A nanobody against a Vairimorpha checkpoint protein

One tyrosine stood out on our target, the checkpoint protein from Vairimorpha. It sat on a strand where the first and third binding loops of the starting nanobody met, with leucines nearby and charged loops beyond. The structures here were computed, and every effect came from comparing predicted interfaces rather than from measurement.

The target sequence: MIVELKNKNIFMSILSIFKNKDKINLSINKDSMLLESIALQKYYINIPNTIFNTSESCNKFTINPKYLYDALILLDTNNFEVNIDQVKVYTSISYIKIPFTLSIHHQYEEILDIYTKFVVTNKVISIFSNMTGLVKYEIEDTKLFIRKIGKEAIEEIEIKKLSFIETGELSFCCSNEWTDIVHPILNFVDNVLFLFSANVLCLQFLFKNEEKIYFEIQVPRSLIE

The starting nanobody: QVQLVESGGGSAQPGGSLRLSCAVSGSNRIRVYMGWFRQAPGKQRELVARIFLSNGDTNYADSVKGRFTISRDNGWNTVYLQSNSLKPEDSAVYYCNVEIPNLATGRNDQYWGQGTQVTVSS

This is the structural model for those sequences.
Amino acid sequence: MIVELKNKNIFMSILSIFKNKDKINLSINKDSMLLESIALQKYYINIPNTIFNTSESCNKFTINPKYLYDALILLDTNNFEVNIDQVKVYTSISYIKIPFTLSIHHQYEEILDIYTKFVVTNKVISIFSNMTGLVKYEIEDTKLFIRKIGKEAIEEIEIKKLSFIETGELSFCCSNEWTDIVHPILNFVDNVLFLFSANVLCLQFLFKNEEKIYFEIQVPRSLIE
Amino acid sequence: QVQLVESGGGSAQPGGSLRLSCAVSGSNRIRVYMGWFRQAPGKQRELVARIFLSNGDTNYADSVKGRFTISRDNGWNTVYLQSNSLKPEDSAVYYCNVEIPNLATGRNDQYWGQGTQVTVSS
């Protein structure tokens, strides 16, 4: 199965989200490519066939994304082949083989029971990057706060000029790890939807340039407050 | 189940105005776009207007530019079409349309309303 990247720059930006992950799952067909990182936080990226071209489908496979990223850079190529047990990144004169790793079977499940949702802009997301690690999202008097509780101090950020869609009670502790991870793609995204259920924060990103790249993060509630 | 409920159709005089609304329920997934198509008797369904979530850009048919305005609520659950300076040729069934990502299939699904009649007297 041969895959040609039509837009390498966007694809490489997407891969760079995952460079520090041990493995990602890929599903590829003629219509779309799904990338998923299934750990404590779940990351899903749907890439339409405006970004790549292939005539075939493959079974879901798992690779180390850093090796794919580095191979595409080193060989300066838009082409890779998916074989029975490996990805081959290649030119007319050279290639790099990336073996499949042990996979975890997984199916996407939509988060349905949403109590609080709002929209933020990409410029507001940069404020979130100052609050890494374990944080608490809270609504007080119709205002959103992000709080990091240290041993001797509480760091607090009020998010101003927020467009609330539905404002319920919110007290949601989770890891803000995703804020560091999404930095490579923020220039492609204007608006991010935050959707809180009882146990999961769901983040939904749509890329601006009619490329129709859809990105979703599912962040579990932390029981440690 | 995603459901689209159109309202605001009816009759108008030439030069009059109508405001169409479409409420989307049954999903919290992001809307790639929301918009309106129309179909007059004996004609093919045509785009009237749509608004894209990604950048807020709008796309209008040439026949409605400057007369129709598309907008949406803050939650992307309701799309509106403000139709001003109505002409008899605007008479059609107007259909709400949305596109929503589906990560289970890796495709974007399109959803359609049942249609609402707009009639402009000649």

Numbering runs sequentially along each chain, without an antibody scheme. That tyrosine was the target's Y214, and the binder's I30, P101 and L103 rested against it. The binder's R29 and E99 formed salt bridges with target E110 and K212, respectively. At each step a script made swaps in the binder, starting from the best design so far, the incumbent.

We begin with L53N in CDR2 and L103Y in CDR3. Following these swaps, predicted binding was reduced. Binder L53 had leaned on target L206, which the polar asparagine hardly reached, while Y103 kept the leucine's neighbours, target Y44, Y108, Y214 and E216. Lost hydrophobic contact may explain the drop, but the swaps were not separated.

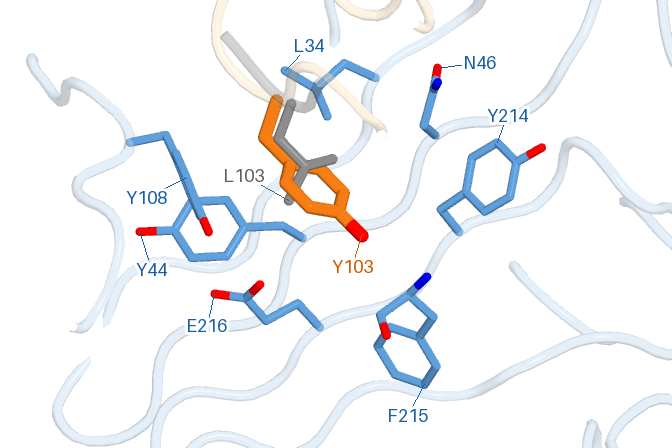
L103Y among target Y44, Y108, Y214 and E216, with the old side chain gray, the new one orange and the target's residues blue. Each close-up shows one of several predicted models, with close polar atoms joined by dashes; the text counts only contacts that most of the models share.

With N28I, in CDR1, modelled binding weakened. Both side chains lay against target I114 and L195, but only asparagine could hydrogen-bond to the backbone of target L112. Despite the greasy neighbours, a polar group seemed useful here.

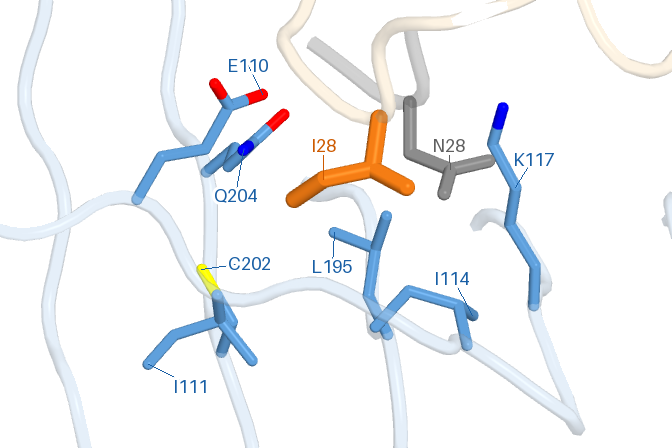
N28I near target I114 and L195.

Against the incumbent, R31Y in CDR1 with G106Q in CDR3 was predicted to win on binding. Binder position 31 only grazed target L206, before and after. G106 had offered just its backbone, to target S32 and N46. Glutamine kept the S32 bond, added side-chain hydrogen bonds to target S32 and the backbone of target S27, and lay against target L34. An amide suits such a polar strand surface, so Q106 was the likelier contributor, though untested alone. Both swaps were carried forward.

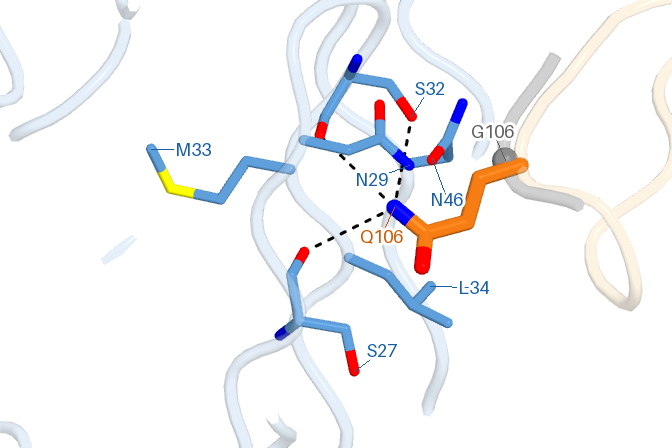
G106Q beside target S27, S32, L34 and N46.

The sequence containing F52Y, in CDR2, was predicted to bind the target more tightly. Phenylalanine had found no lasting partner. Tyrosine settled against target L206 and K208 and hydrogen-bonded to the backbone of target F207 and K212. The added hydroxyl apparently anchored the ring to this loop, and Y52 joined the incumbent.

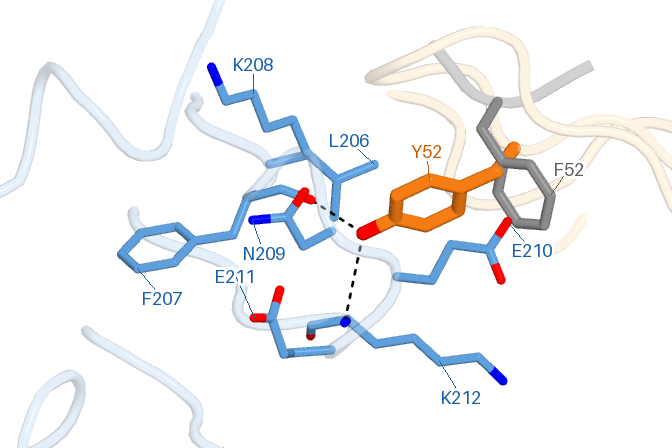
F52Y at the target loop running from F207 to K212.

Following I30M, in CDR1, computed binding was essentially unaltered. Methionine kept the contact with target L193 and the backbone bond to target Q204, while trading target Y214 for L206. Either hydrophobic side chain seemed to serve, and the incumbent stood.

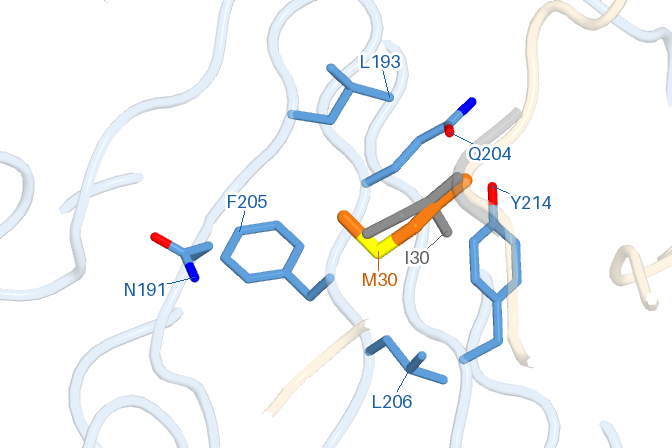
I30M among target L193, Q204, L206 and Y214.

With Y52R and L103F, predicted binding weakened sharply. Binder R52 gained a salt bridge to target D190 but gave up the tyrosine's contact with target L206 and its bond to the K212 backbone. F103 touched more of the target than leucine had, adding I45 and F215. The new contacts evidently did not compensate, though either swap could have caused the loss.

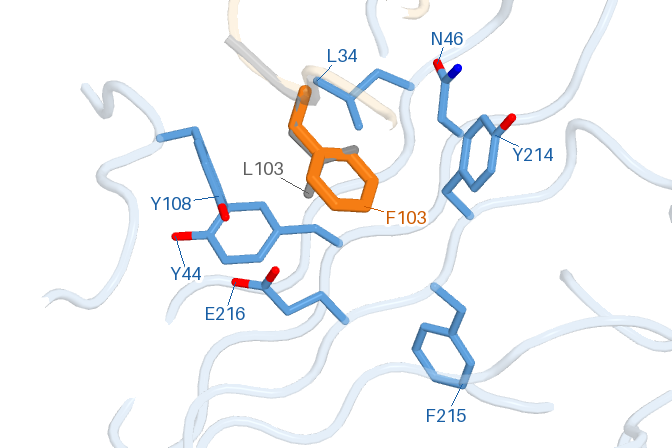
L103F among target Y44, N46, Y108, Y214, F215 and E216.

Against the incumbent, the combination of R29K, Y52H and S54I was expected to lose heavily on binding. Binder K29 kept its charge but left target E110 for Y214. H52 still touched target L206 but lost the tyrosine's backbone bonds, and I54, also in CDR2, could not replace serine's bonds to the backbone of target L206 and K208. Stripping so many polar links together plausibly explained the result.

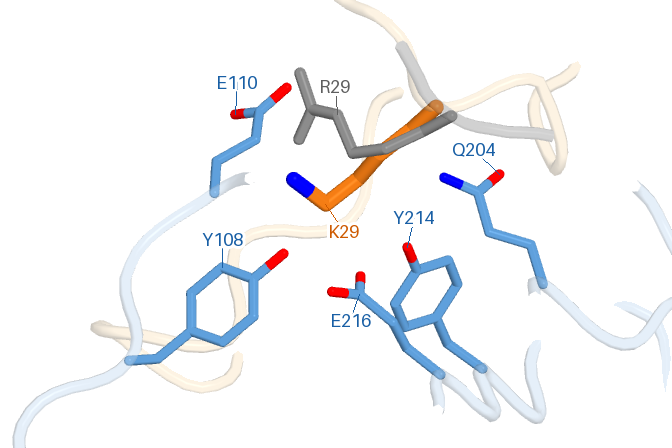
R29K near target E110, Q204 and Y214.

The sequence containing R29H was predicted to bind with about the same tightness. Histidine gave up the salt bridge but stayed against target E110 and Q204, touched Y214 and hydrogen-bonded to Y108. The bridge thus looked replaceable by other contacts. The incumbent kept its arginine.

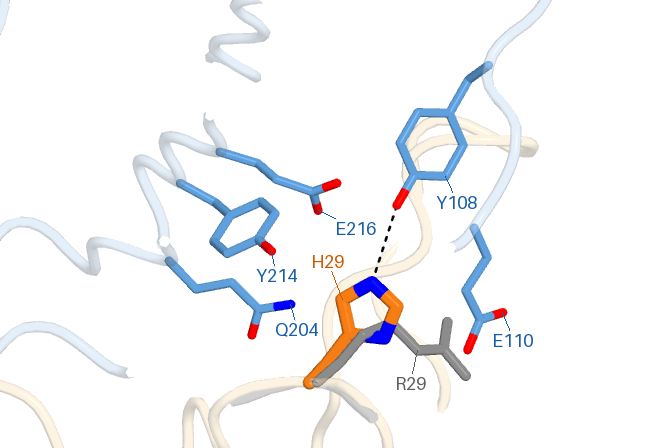
R29H among target Y108, E110, Q204 and Y214.

Following I30M, L53F and S54G, modelled binding was enhanced. M30 again moved from target Y214 to L206. F53 only brushed target L206, where leucine had by now lost steady contact, and G54 surrendered serine's hydrogen bonds. Elsewhere, binder Y33 gained a hydrogen bond to target E210, and binder Y52 reached target F207. Since I30M alone had tied, the CDR2 swaps probably mattered, perhaps because glycine let the loop settle differently. All three were carried forward.

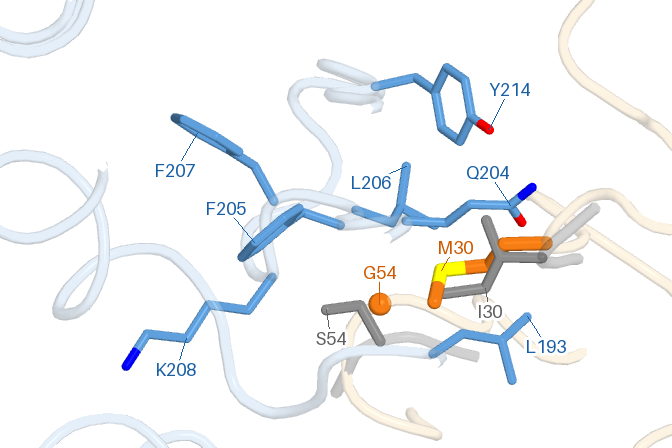
I30M and S54G near target L193, Q204, L206 and K208.

With Y52R, G54S and Q106G, computed binding weakened greatly. Binder R52 merely skimmed target E210, losing the tyrosine's hold on that loop, and G106 lost the glutamine's bonds to target S27 and S32. S54 regained contact with target L206 and K208, but two polar anchors had gone at once, which probably outweighed it.

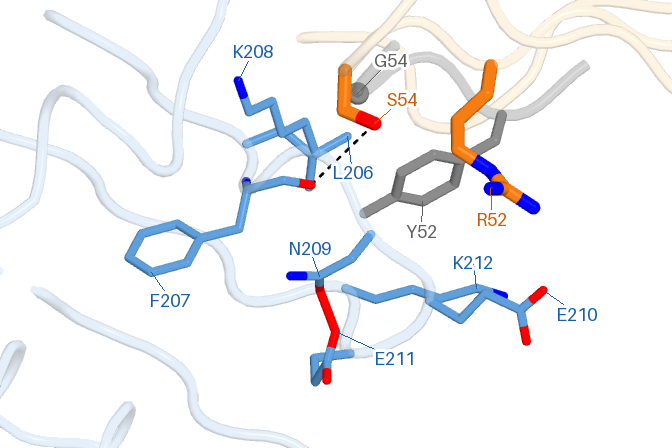
Y52R and G54S beside target residues L206 to K212.

Against the incumbent, Y33L in CDR1 was predicted to tie on binding. Leucine lost the tyrosine's hydrogen bond to target E210 and scarcely met K212, but binder R50 formed a salt bridge with target E210, possibly making up the difference. Y33 stayed.

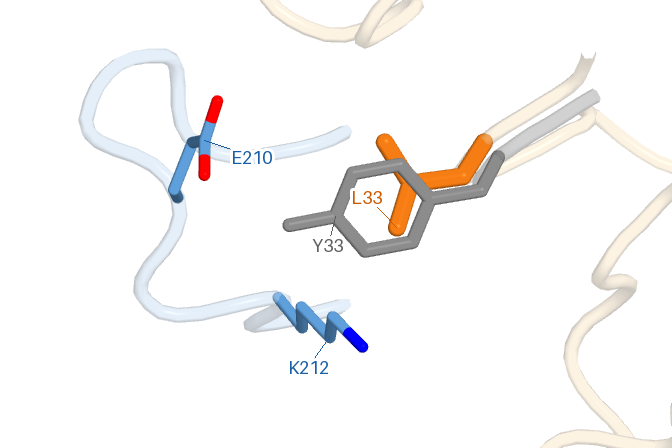
Y33L beside target E210 and K212.

The sequence containing N28F and R29E was predicted to bind much more loosely. Binder N28 had been touching target I114 and bonding through its backbone to target Q204, whereas phenylalanine lay against target K117 instead. E29 put a negative charge beside target E110, where arginine had formed a salt bridge. Repulsion and a displaced CDR1 were both plausible causes.

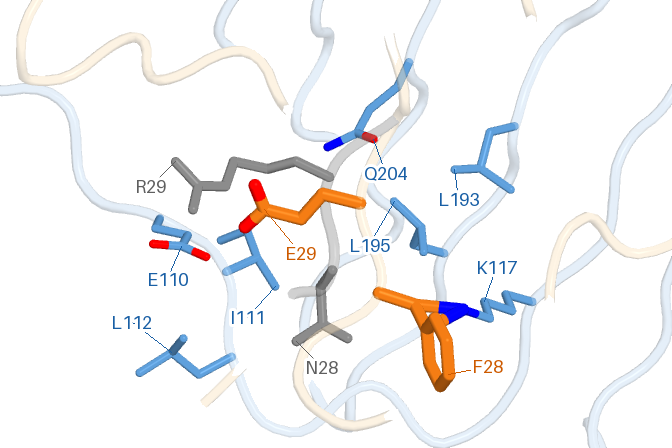
N28F and R29E near target E110, K117 and Q204.

Following Y52F and G54S, predicted binding was reduced. Without the hydroxyl, the binder's ring again had no stable contact, and binder Y33 let go of target E210. S54 rested on target L206 and K208. This mirrored the earlier F52Y result, although serine may have shared in the loss.

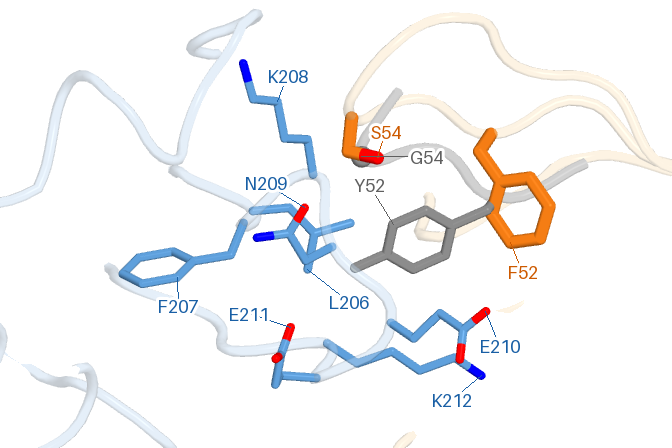
Y52F and G54S near target L206, F207, K208 and K212.

With Y31H, P101K and L103Y, modelled binding fell steeply. Binder position 31 stayed at the fringe of target L206. K101 kept proline's contact with target Y214 and added a hydrogen bond to N46, while Y103 added target L34 and a bond to the Y214 backbone. These gains did not explain the outcome. Losing proline's rigidity may have shifted the fit, since binder V32, Y33 and Y52 each lost a contact.

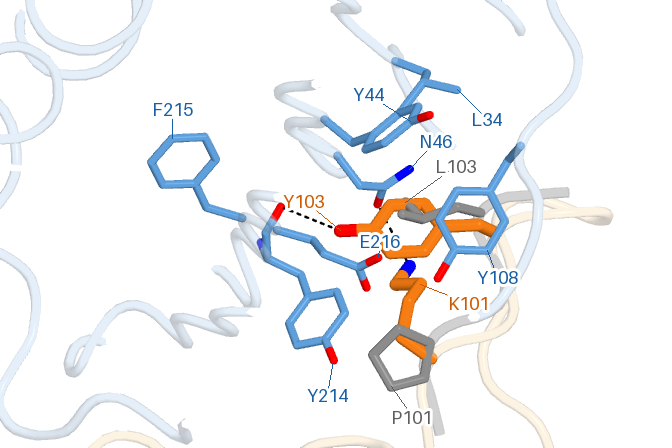
L103Y and P101K near target L34, N46 and Y214.

The best design overall was therefore the incumbent from the ninth step, carrying I30M, R31Y, F52Y, L53F, S54G and G106Q. It was predicted to bind far better than the start, with a confidently modelled interface.

The final sequence: QVQLVESGGGSAQPGGSLRLSCAVSGSNRMYVYMGWFRQAPGKQRELVARIYFGNGDTNYADSVKGRFTISRDNGWNTVYLQSNSLKPEDSAVYYCNVEIPNLATQRNDQYWGQGTQVTVSS

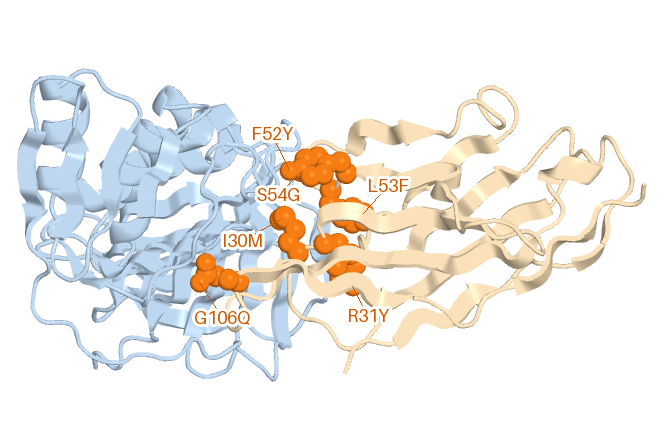
The whole final complex, with the target pale blue, the binder pale orange and side chains that differ from the start as orange spheres.

So what did this target want? Most clearly, the predictions favored tyrosine at binder position 52, its ring against target L206 and K208 and its hydroxyl bonded to the loop backbone. They favored isoleucine or methionine at binder 30, over target L193, and asparagine at binder 28. Glutamine at binder 106, facing target S27 and S32, and glycine at binder 54 were favored too, though only alongside other swaps. Binder 29 accepted arginine or histidine beside target E110, and binder 33 accepted tyrosine or leucine. The salt bridge from binder E99 to target K212 persisted but was never tested.

The predictions argued against replacing binder Y52 or making binder 28 hydrophobic. On evidence from combined swaps only, they also discouraged an acid facing target E110, and trading the binder's P101 for lysine or its L103 for an aromatic ring. Around target Y214, where we began, they favored keeping that compact proline and leucine.